Ranking nanobody variants against a DUF2795 domain-containing protein

The starting design is a 126-residue nanobody, and structure prediction finds no convincing way to seat it on its target, a DUF2795 domain-containing protein. Every structure and binding change here comes from a computational model that judges predicted interfaces, and nothing is measured.

Target sequence: MPEVKLSRIEAVFADLEYPVTTDQAAAELEDTTLLLADGERNLGALIERSGSDRFESAADLKSELHNVLPREAVGEPYQSEGEG

Starting nanobody: EVQLVESGGGVVQPGGSLRLSCAASGFKISYRRMYWYRQAAGIERELIASISSKGSIKYVDSVKGRFTISRDNSENTMYLQMNSLRAEDTGLYYCAKLAPGAARYHRRPRLDSLVWGQGTLVTVSS

A model of the two together, with the target as the first chain:
């Protein structure tokens, strides 16, 4: 099953066909493991937490992923700044 | 309010067959990996079969060739057809899915990361 770091997540989301419903995104990513500073998360299960109906772009989904991650999982700096 | 309700358990002789049902509500079964577990008395629940959202199926060796998992998306129901039943198949059978936002996951989910049904009892005795 694919494992992906948070810093690489937009590339993973770019492979989805937009607009995508929350159910479809969760299903497409049900086997994808998100690697975080404090451990692993099931990406599909995280997306299932979303209160949104659907997502219009990879950036939209990435923003929502940030909103549903537990604070413990992102207590260290958020990896979107990790380039370089 | 994810709910799972198992049914179809009963008493059957060795070599017999049963079909279990898992009716789901609060989510669409076709979009989630679903699991069957069973629990013999005094033992932890054990995974026996799973079906992915894409329909990919896995069985543990002890049931392979005898049990068949399937689903009916229009009824939002998963099934377990159990053939050639043996005394060691006796136990409480549960369907399960990974809870929304479950922490720490691997290919075999932690038992505390799953949403469970009530279970349905299967007794195989002569």
């Amino acid at each position: 099953m694919p494992e992906v770091k948070l810093s690489r997540i937009e590339a993973v989301f770019a492979d989805l066909e937009y607009p995508v419903t929350t159910d479809q995104a969760a299903a497409e990513l049900e086997d994808t493991t998100l690697l975080l500073a404090d451990g692993e998360r099931n990406l599909g299960a995280l997306i299932e937490r979303s209160g949104s109906d659907r997502f219009e772009s990879a950036a939209d989904l990435k923003s929502e992923l940030h909103n549903v991650l537990p604070r413990e999982a992102v207590g260290e700096p958020y990896q979107s700044e990790g380039e370089g | 309010e994810v709910q799972l309700v198992e049914s179809g358990g009963g008493v059957v002789q060795p070599g017999g067959s049963l079909r279990l049902s898992c009716a789901a509500s609060g989510f669409k079964i076709s979009y989630r990996r679903m699991y069957w577990y069973r629990q013999a008395a005094g033992i932890e629940r054990e995974l026996i079969a799973s079906i992915s959202s894409k329909g990919s199926i896995k069985y543990v060796d002890s049931v392979k060739g005898r049990f068949t998992i399937s689903r009916d998306n229009s009824e939002n129901t998963m099934y377990l057809q159990m053939n050639s039943l043996r005394a060691e198949d006796t136990g409480l059978y549960y369907c399960a899915k990974l809870a929304p936002g479950a922490a720490r996951y691997h290919r075999r989910p932690r038992l505390d990361s799953l949403v469970w049904g009530q279970g349905t009892l299967v007794t195989v005795s002569s």

Residues are numbered sequentially along each chain, without an antibody numbering scheme. Each candidate makes one or two substitutions in the binder's loops (CDR1, CDR2 and CDR3). It is built from, and compared with, the best design so far, which I call the reference.

1. R104Y replaces a CDR3 arginine whose contacts are unknown, since the starting design has no reliable placement. Against the target, this candidate is predicted to be a large improvement on the reference. Y104 rests against target M1 and N42, hydrogen-bonds to N42, and pairs its backbone with that of target E40. A neutral ring with a polar tip probably suits this strand region better than a flexible, charged arginine does. R104Y is carried forward.

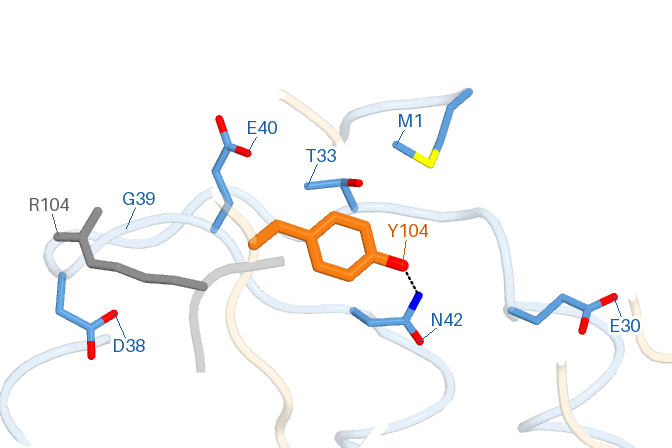
R104Y near target M1, T33, E40 and N42, with the old side chain in gray, the new one in orange and target residues in blue. Only one of the repeated predictions is pictured each time, with dashes for its possible hydrogen bonds; the discussion ignores those that don't recur across predictions.

2. G101M adds a side chain to a CDR3 glycine whose backbone hydrogen-bonds to target R41 and to the backbone of target A45. My read of the prediction: probably a large loss in affinity. M101 lies against target R41, L46, R49 and P70, but binder P100 loses its contact with target E48. Making room for methionine seems to disturb a close fit that the extra packing cannot replace. The reference stays.

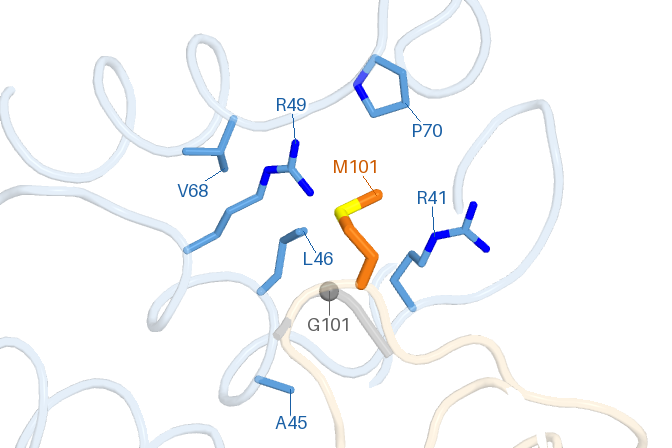
G101M with target R41, A45, L46, R49 and P70.

3. H106R/R107G alters neighbors in CDR3, where H106 has no consistent partner and R107 leans on target M1. With these substitutions, the binder is expected to hold the target more strongly. R106 also lacks a steady contact, and G107 only grazes target E40, so the contacts do not explain the gain. Glycine may let the loop turn more easily, but neither substitution is tested alone. Both join the reference.

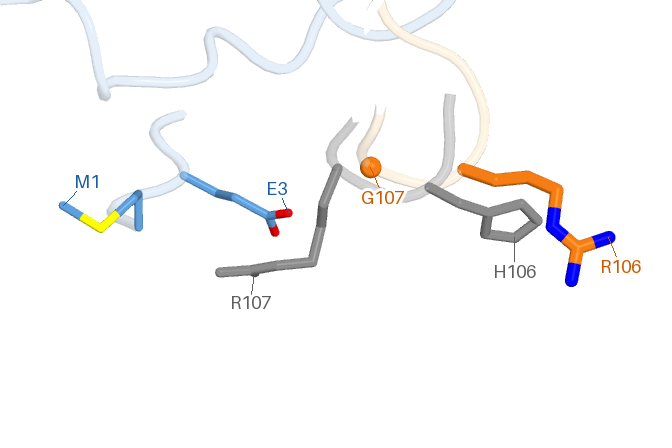
H106R/R107G with target M1 and E3.

4. K97E/P100N changes two CDR3 residues facing a target helix: K97 forms a salt bridge with target E48, and P100 sits against target E48 and R49. Adding this pair should make binding much weaker, according to the model. The candidate cannot be placed with confidence. Glutamate would put like charges together at target E48, and asparagine would give up proline's rigidity, so either could be responsible. Neither is kept.

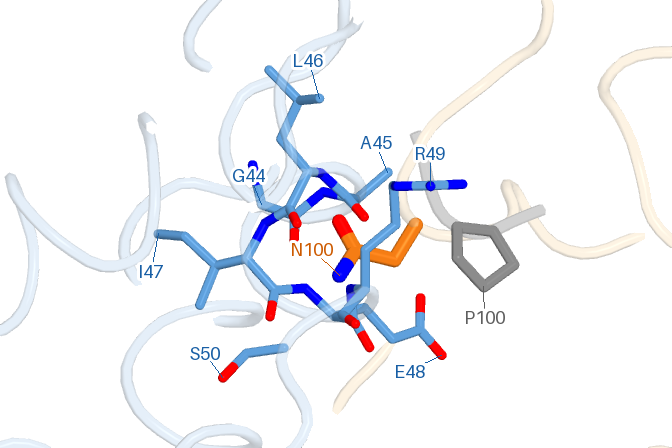
P100N laid onto the reference's pose, near target A45, E48 and R49.

5. Y104Q/R110L replaces the tyrosine that touches and hydrogen-bonds to target N42 and pairs with the target E40 backbone, along with a CDR3 arginine that has no regular contact. Predicted affinity turns out higher. Q104 preserves those interactions and adds a hydrogen bond to target T33, while the backbones of binder R106 and G107 now bond to target E40. L110 finds no lasting partner. Glutamine's amide can both donate and accept hydrogen bonds, which plausibly suits this polar patch, though R110L may contribute indirectly. This candidate becomes the reference.

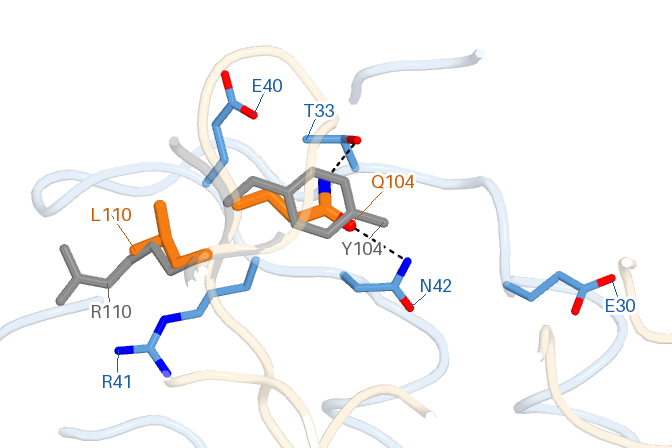
Y104Q/R110L with target T33, E40, R41 and N42.

6. Y31F/Y105R removes the hydroxyl from a CDR1 tyrosine lying on target D23, Q24 and A27, and replaces a CDR3 tyrosine that just brushes target E40. The computed outcome for binding is essentially no change. F31 covers the same stretch of helix, and R105 remains at the fringe of target E40. The ring at 31 appears to matter more than its hydroxyl. The reference is retained.

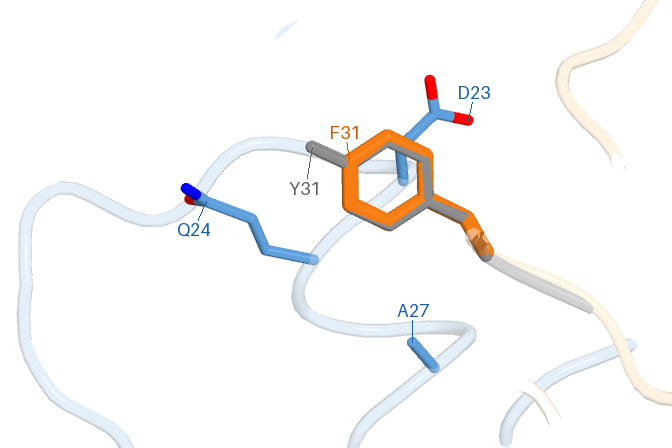
Y31F with target D23, Q24 and A27.

7. S53N/A103K enlarges a CDR2 serine that sits against target A27 and hydrogen-bonds to target E30 through both backbone and side chain, plus a CDR3 alanine that skims target E40 and R41. The model ranks this as a large regression from the reference. N53 bonds to the target A27 backbone but gives up the side-chain bond to E30, and K103 brings a positive charge up against target R41. Binder Y31, R32 and L98 lose contacts with target Q24, D23 and A45, respectively. Crowding, repulsion or both may shift the binder, and the pair is dropped.

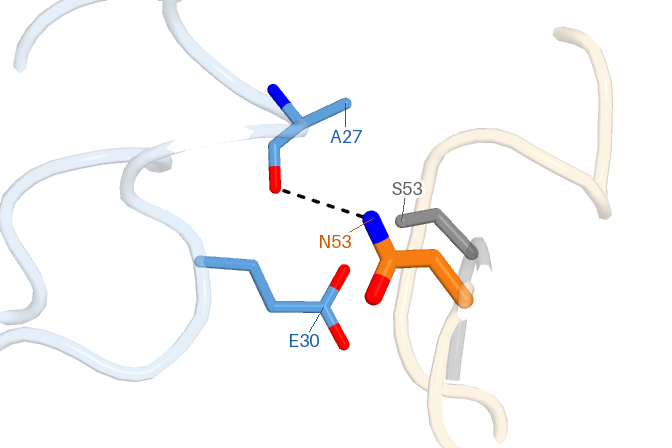
S53N with target A27 and E30.

8. L98E/Q104W swaps a CDR3 leucine resting on target N42 and A45, and the glutamine that hydrogen-bonds to target T33 and N42. I read the prediction as a probable loss in affinity. E98 no longer touches target A45. W104 keeps the backbone pairing and packing but neither side-chain hydrogen bond, and binder G107 lets go of target E40. Both the lost nonpolar contact and the lost bonds could matter. The reference stands.

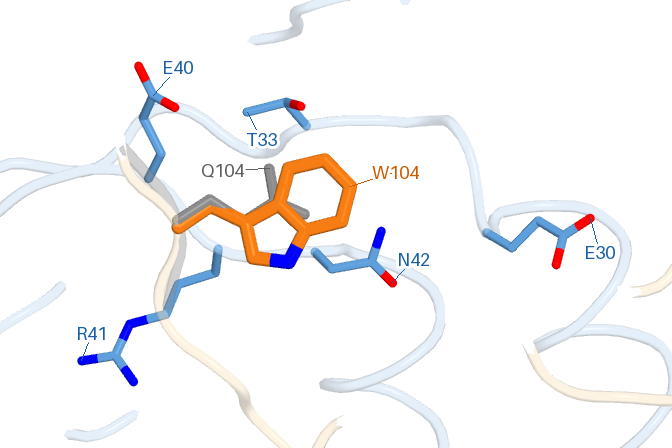
Q104W with target T33, E40, R41 and N42.

9. R33Y/G101R replaces a CDR1 arginine that has a salt bridge to target D31 and a backbone bond to target E30, together with the glycine bonded to target R41 and A45. Edited this way, the binder is predicted to bind far less strongly. No dependable pose emerges. Tyrosine cannot supply the charge pair, and arginine probably crowds the helix that glycine approaches so closely. Neither substitution goes forward.

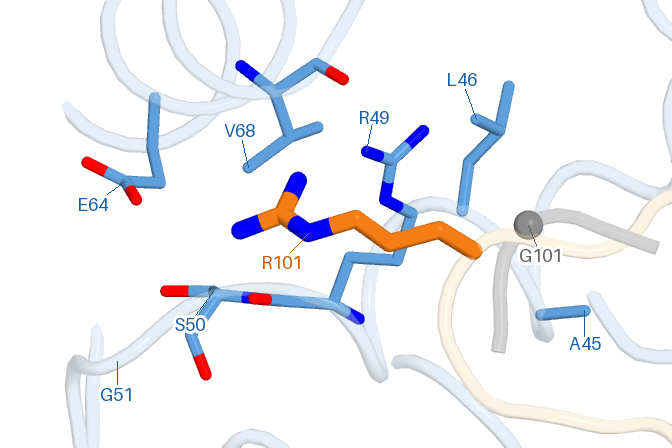
G101R laid onto the reference's pose, near target A45, L46, R49 and V68.

10. R32E/L98I reverses the charge of a CDR1 arginine that forms salt bridges with target D23 and E48, and reshapes the leucine on target N42 and A45. Adding these substitutions is expected to make binding much weaker. The model no longer settles on a placement. A glutamate between two acidic target residues is the likelier problem, although the effect of isoleucine cannot be separated out. The reference is unchanged.

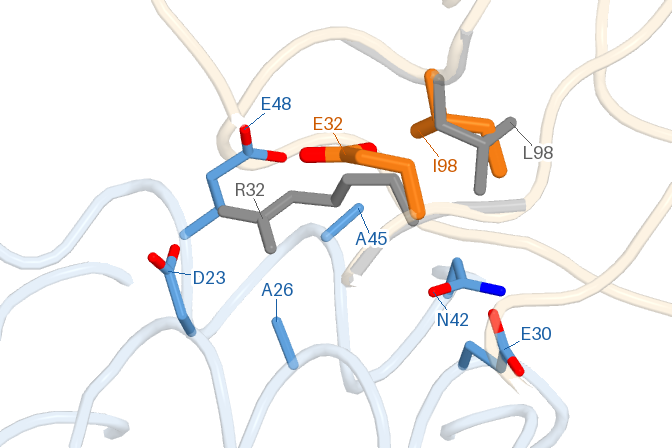
R32E/L98I laid onto the reference's pose, near target D23, N42, A45 and E48.

11. S52Y/G107K enlarges a CDR2 serine in faint contact with target E30 and the CDR3 glycine whose backbone bonds to target E40. Computed affinity comes out far lower. There is no trustworthy pose from which to read new contacts. Tyrosine may be too large for the space, or lysine may hinder a turn that glycine allows. Both are set aside.

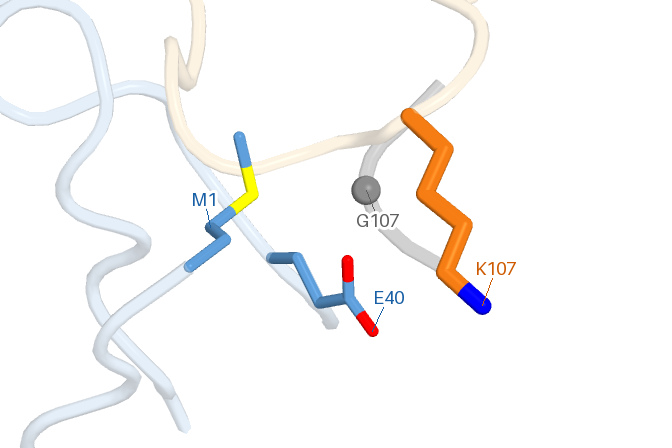
G107K laid onto the reference's pose, near target M1 and E40.

12. G101Q/Q104T changes the glycine bonded to target R41 and A45 and the glutamine bonded to target T33, E40 and N42. The modelled result is a decline in binding. Q101 loses the backbone pairing with target A45, and T104 bonds only to target E40. Binder A102 gains packing against target R41, N42 and A45, but binder R33 loses its bond to target E30 and P100 leaves target E48. The loop seems to resettle into a poorer fit, and the reference remains.

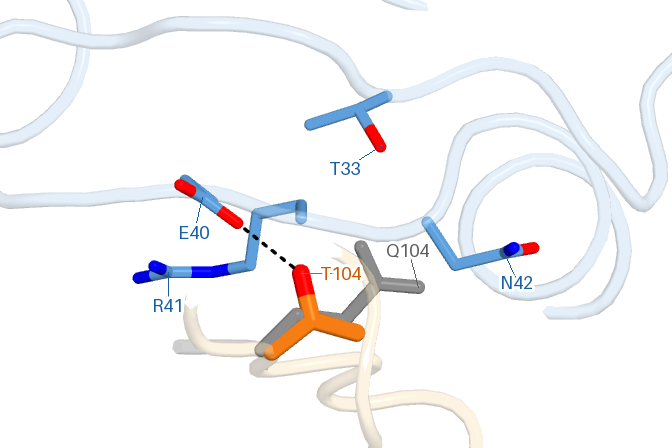
Q104T with target T33, E40, R41 and N42.

13. A103E puts an acid in place of the alanine that lightly touches target E40 and R41. Against the target, this candidate is predicted to be about level with the reference. E103 lies along target R41 without forming a salt bridge. Any attraction may be offset by nearby target E40 or weakened by exposure to water. The reference keeps its alanine.

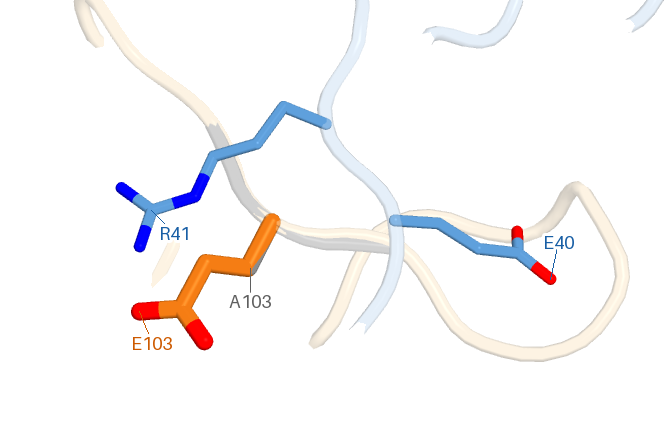
A103E with target E40 and R41.

14. S53K replaces only the serine that nestles against target A27 and hydrogen-bonds to target E30. My reading of the model: probably a large drop in affinity. K53 touches target A27 and E28, but both hydrogen bonds to E30 disappear. Binder R32 and L98 now contact target E30, and R32 loses its packing against target E48. Even beside an acidic helix, a positive charge seems a poor trade for a small, well-placed hydroxyl. Serine stays.

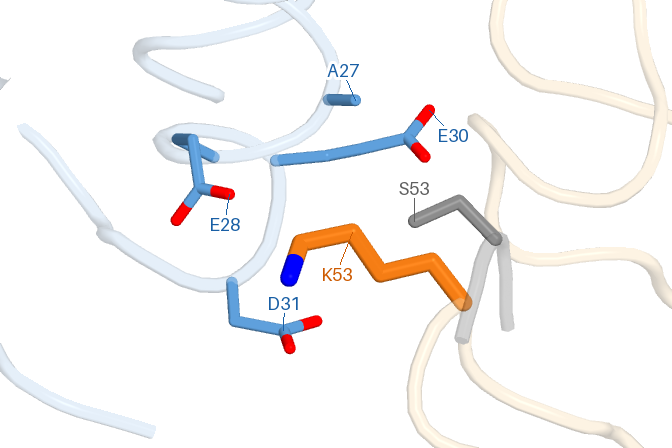
S53K with target A27, E28, E30 and D31.

15. A103Y/Y105N alters two CDR3 residues with only glancing contacts, A103 at target E40 and R41 and Y105 at target E40. With this pair, the binder is predicted to bind about as strongly as before. Y103 touches and hydrogen-bonds to target D38 and R41, N105 hardly reaches target E40, and binder G107 loses its bond to that glutamate. The gains and the loss may cancel. The pair is not adopted.

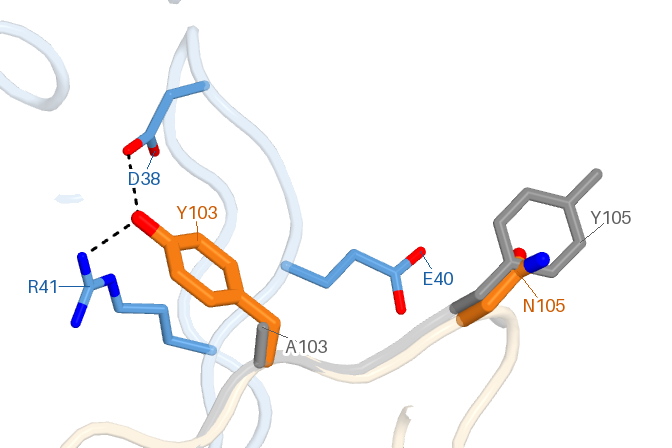
A103Y/Y105N with target D38, E40 and R41.

16. R33A/Q104Y trims the arginine paired with target D31 and returns tyrosine to the position where glutamine bonds to target T33 and N42. By the model's account, this should make binding much weaker. A33 keeps the backbone bond to target E30 but has no salt bridge. Y104 holds target E40 and N42 but misses T33, and binder R106 loses its bond to target E40. Tyrosine served at 104 in earlier references, so I suspect the missing salt bridge, though both substitutions may cost something. The reference holds.

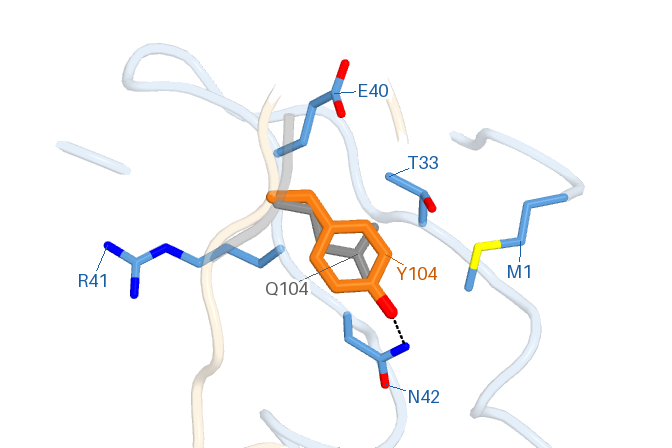
Q104Y with target M1, T33, E40 and N42.

17. S53R/L98S lengthens the serine at target A27 and E30 and shortens the leucine at target N42 and A45. Predicted affinity ends up far lower. R53 gains a salt bridge to target E28 and a bond to the target A27 backbone, but loses E30, while S98 only brushes target E48. Binder Q104 picks up target R41, but Y31 loses target Q24 and R32 loses its salt bridge to target D23. As with the other larger residues at 53, CDR1 appears to be nudged out of place, and losing the leucine may add to the cost. Neither is kept.

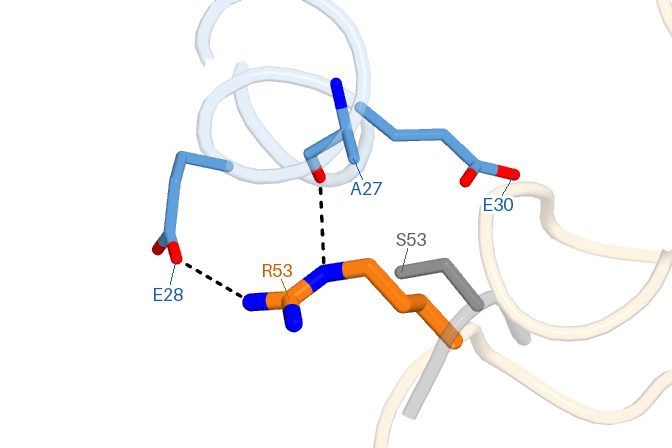
S53R with target A27, E28 and E30.

The best design overall is candidate 5, which differs from the start by R104Q/H106R/R107G/R110L. It has a confidently modelled interface and is predicted to bind far better than the starting nanobody.

Final sequence: EVQLVESGGGVVQPGGSLRLSCAASGFKISYRRMYWYRQAAGIERELIASISSKGSIKYVDSVKGRFTISRDNSENTMYLQMNSLRAEDTGLYYCAKLAPGAAQYRGRPLLDSLVWGQGTLVTVSS

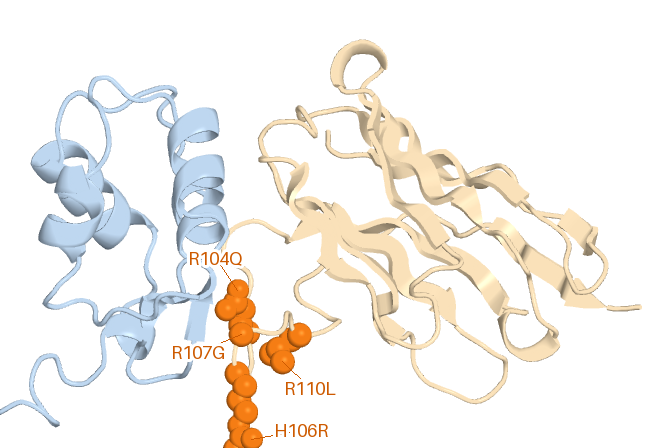
The whole final complex, with the target in pale blue, the binder in pale orange and the side chains that differ from the start as orange spheres.

The predictions favor a CDR3 that lays its backbone close to the target, with binder G101, A102, Q104, R106 and G107 hydrogen-bonding to target E40, R41, N42 and A45. Glycine is preferred at 101, where every candidate with a side chain ranks lower. At 104, tyrosine far outranks arginine, and the best design has a glutamine that reaches both target T33 and N42. Leucine at 98, proline at 100 and glycine at 107 also look favorable, though that evidence comes from paired substitutions.

Around this loop, the predictions favor positive side chains at binder 32, 33 and 97 to meet target D23, D31 and E48, a small serine at 53 to bond with target E30, and an aromatic ring at 31, where tyrosine and phenylalanine appear to serve equally. Binder 103 and 105 accept several substitutions without a predicted gain. The changes to avoid are bulk at 53 or 101, removing or reversing the paired positive charges, and possibly a positive charge beside target R41. In these models, a new contact is rarely worth having if it displaces the hydrogen bonds and salt bridges already there.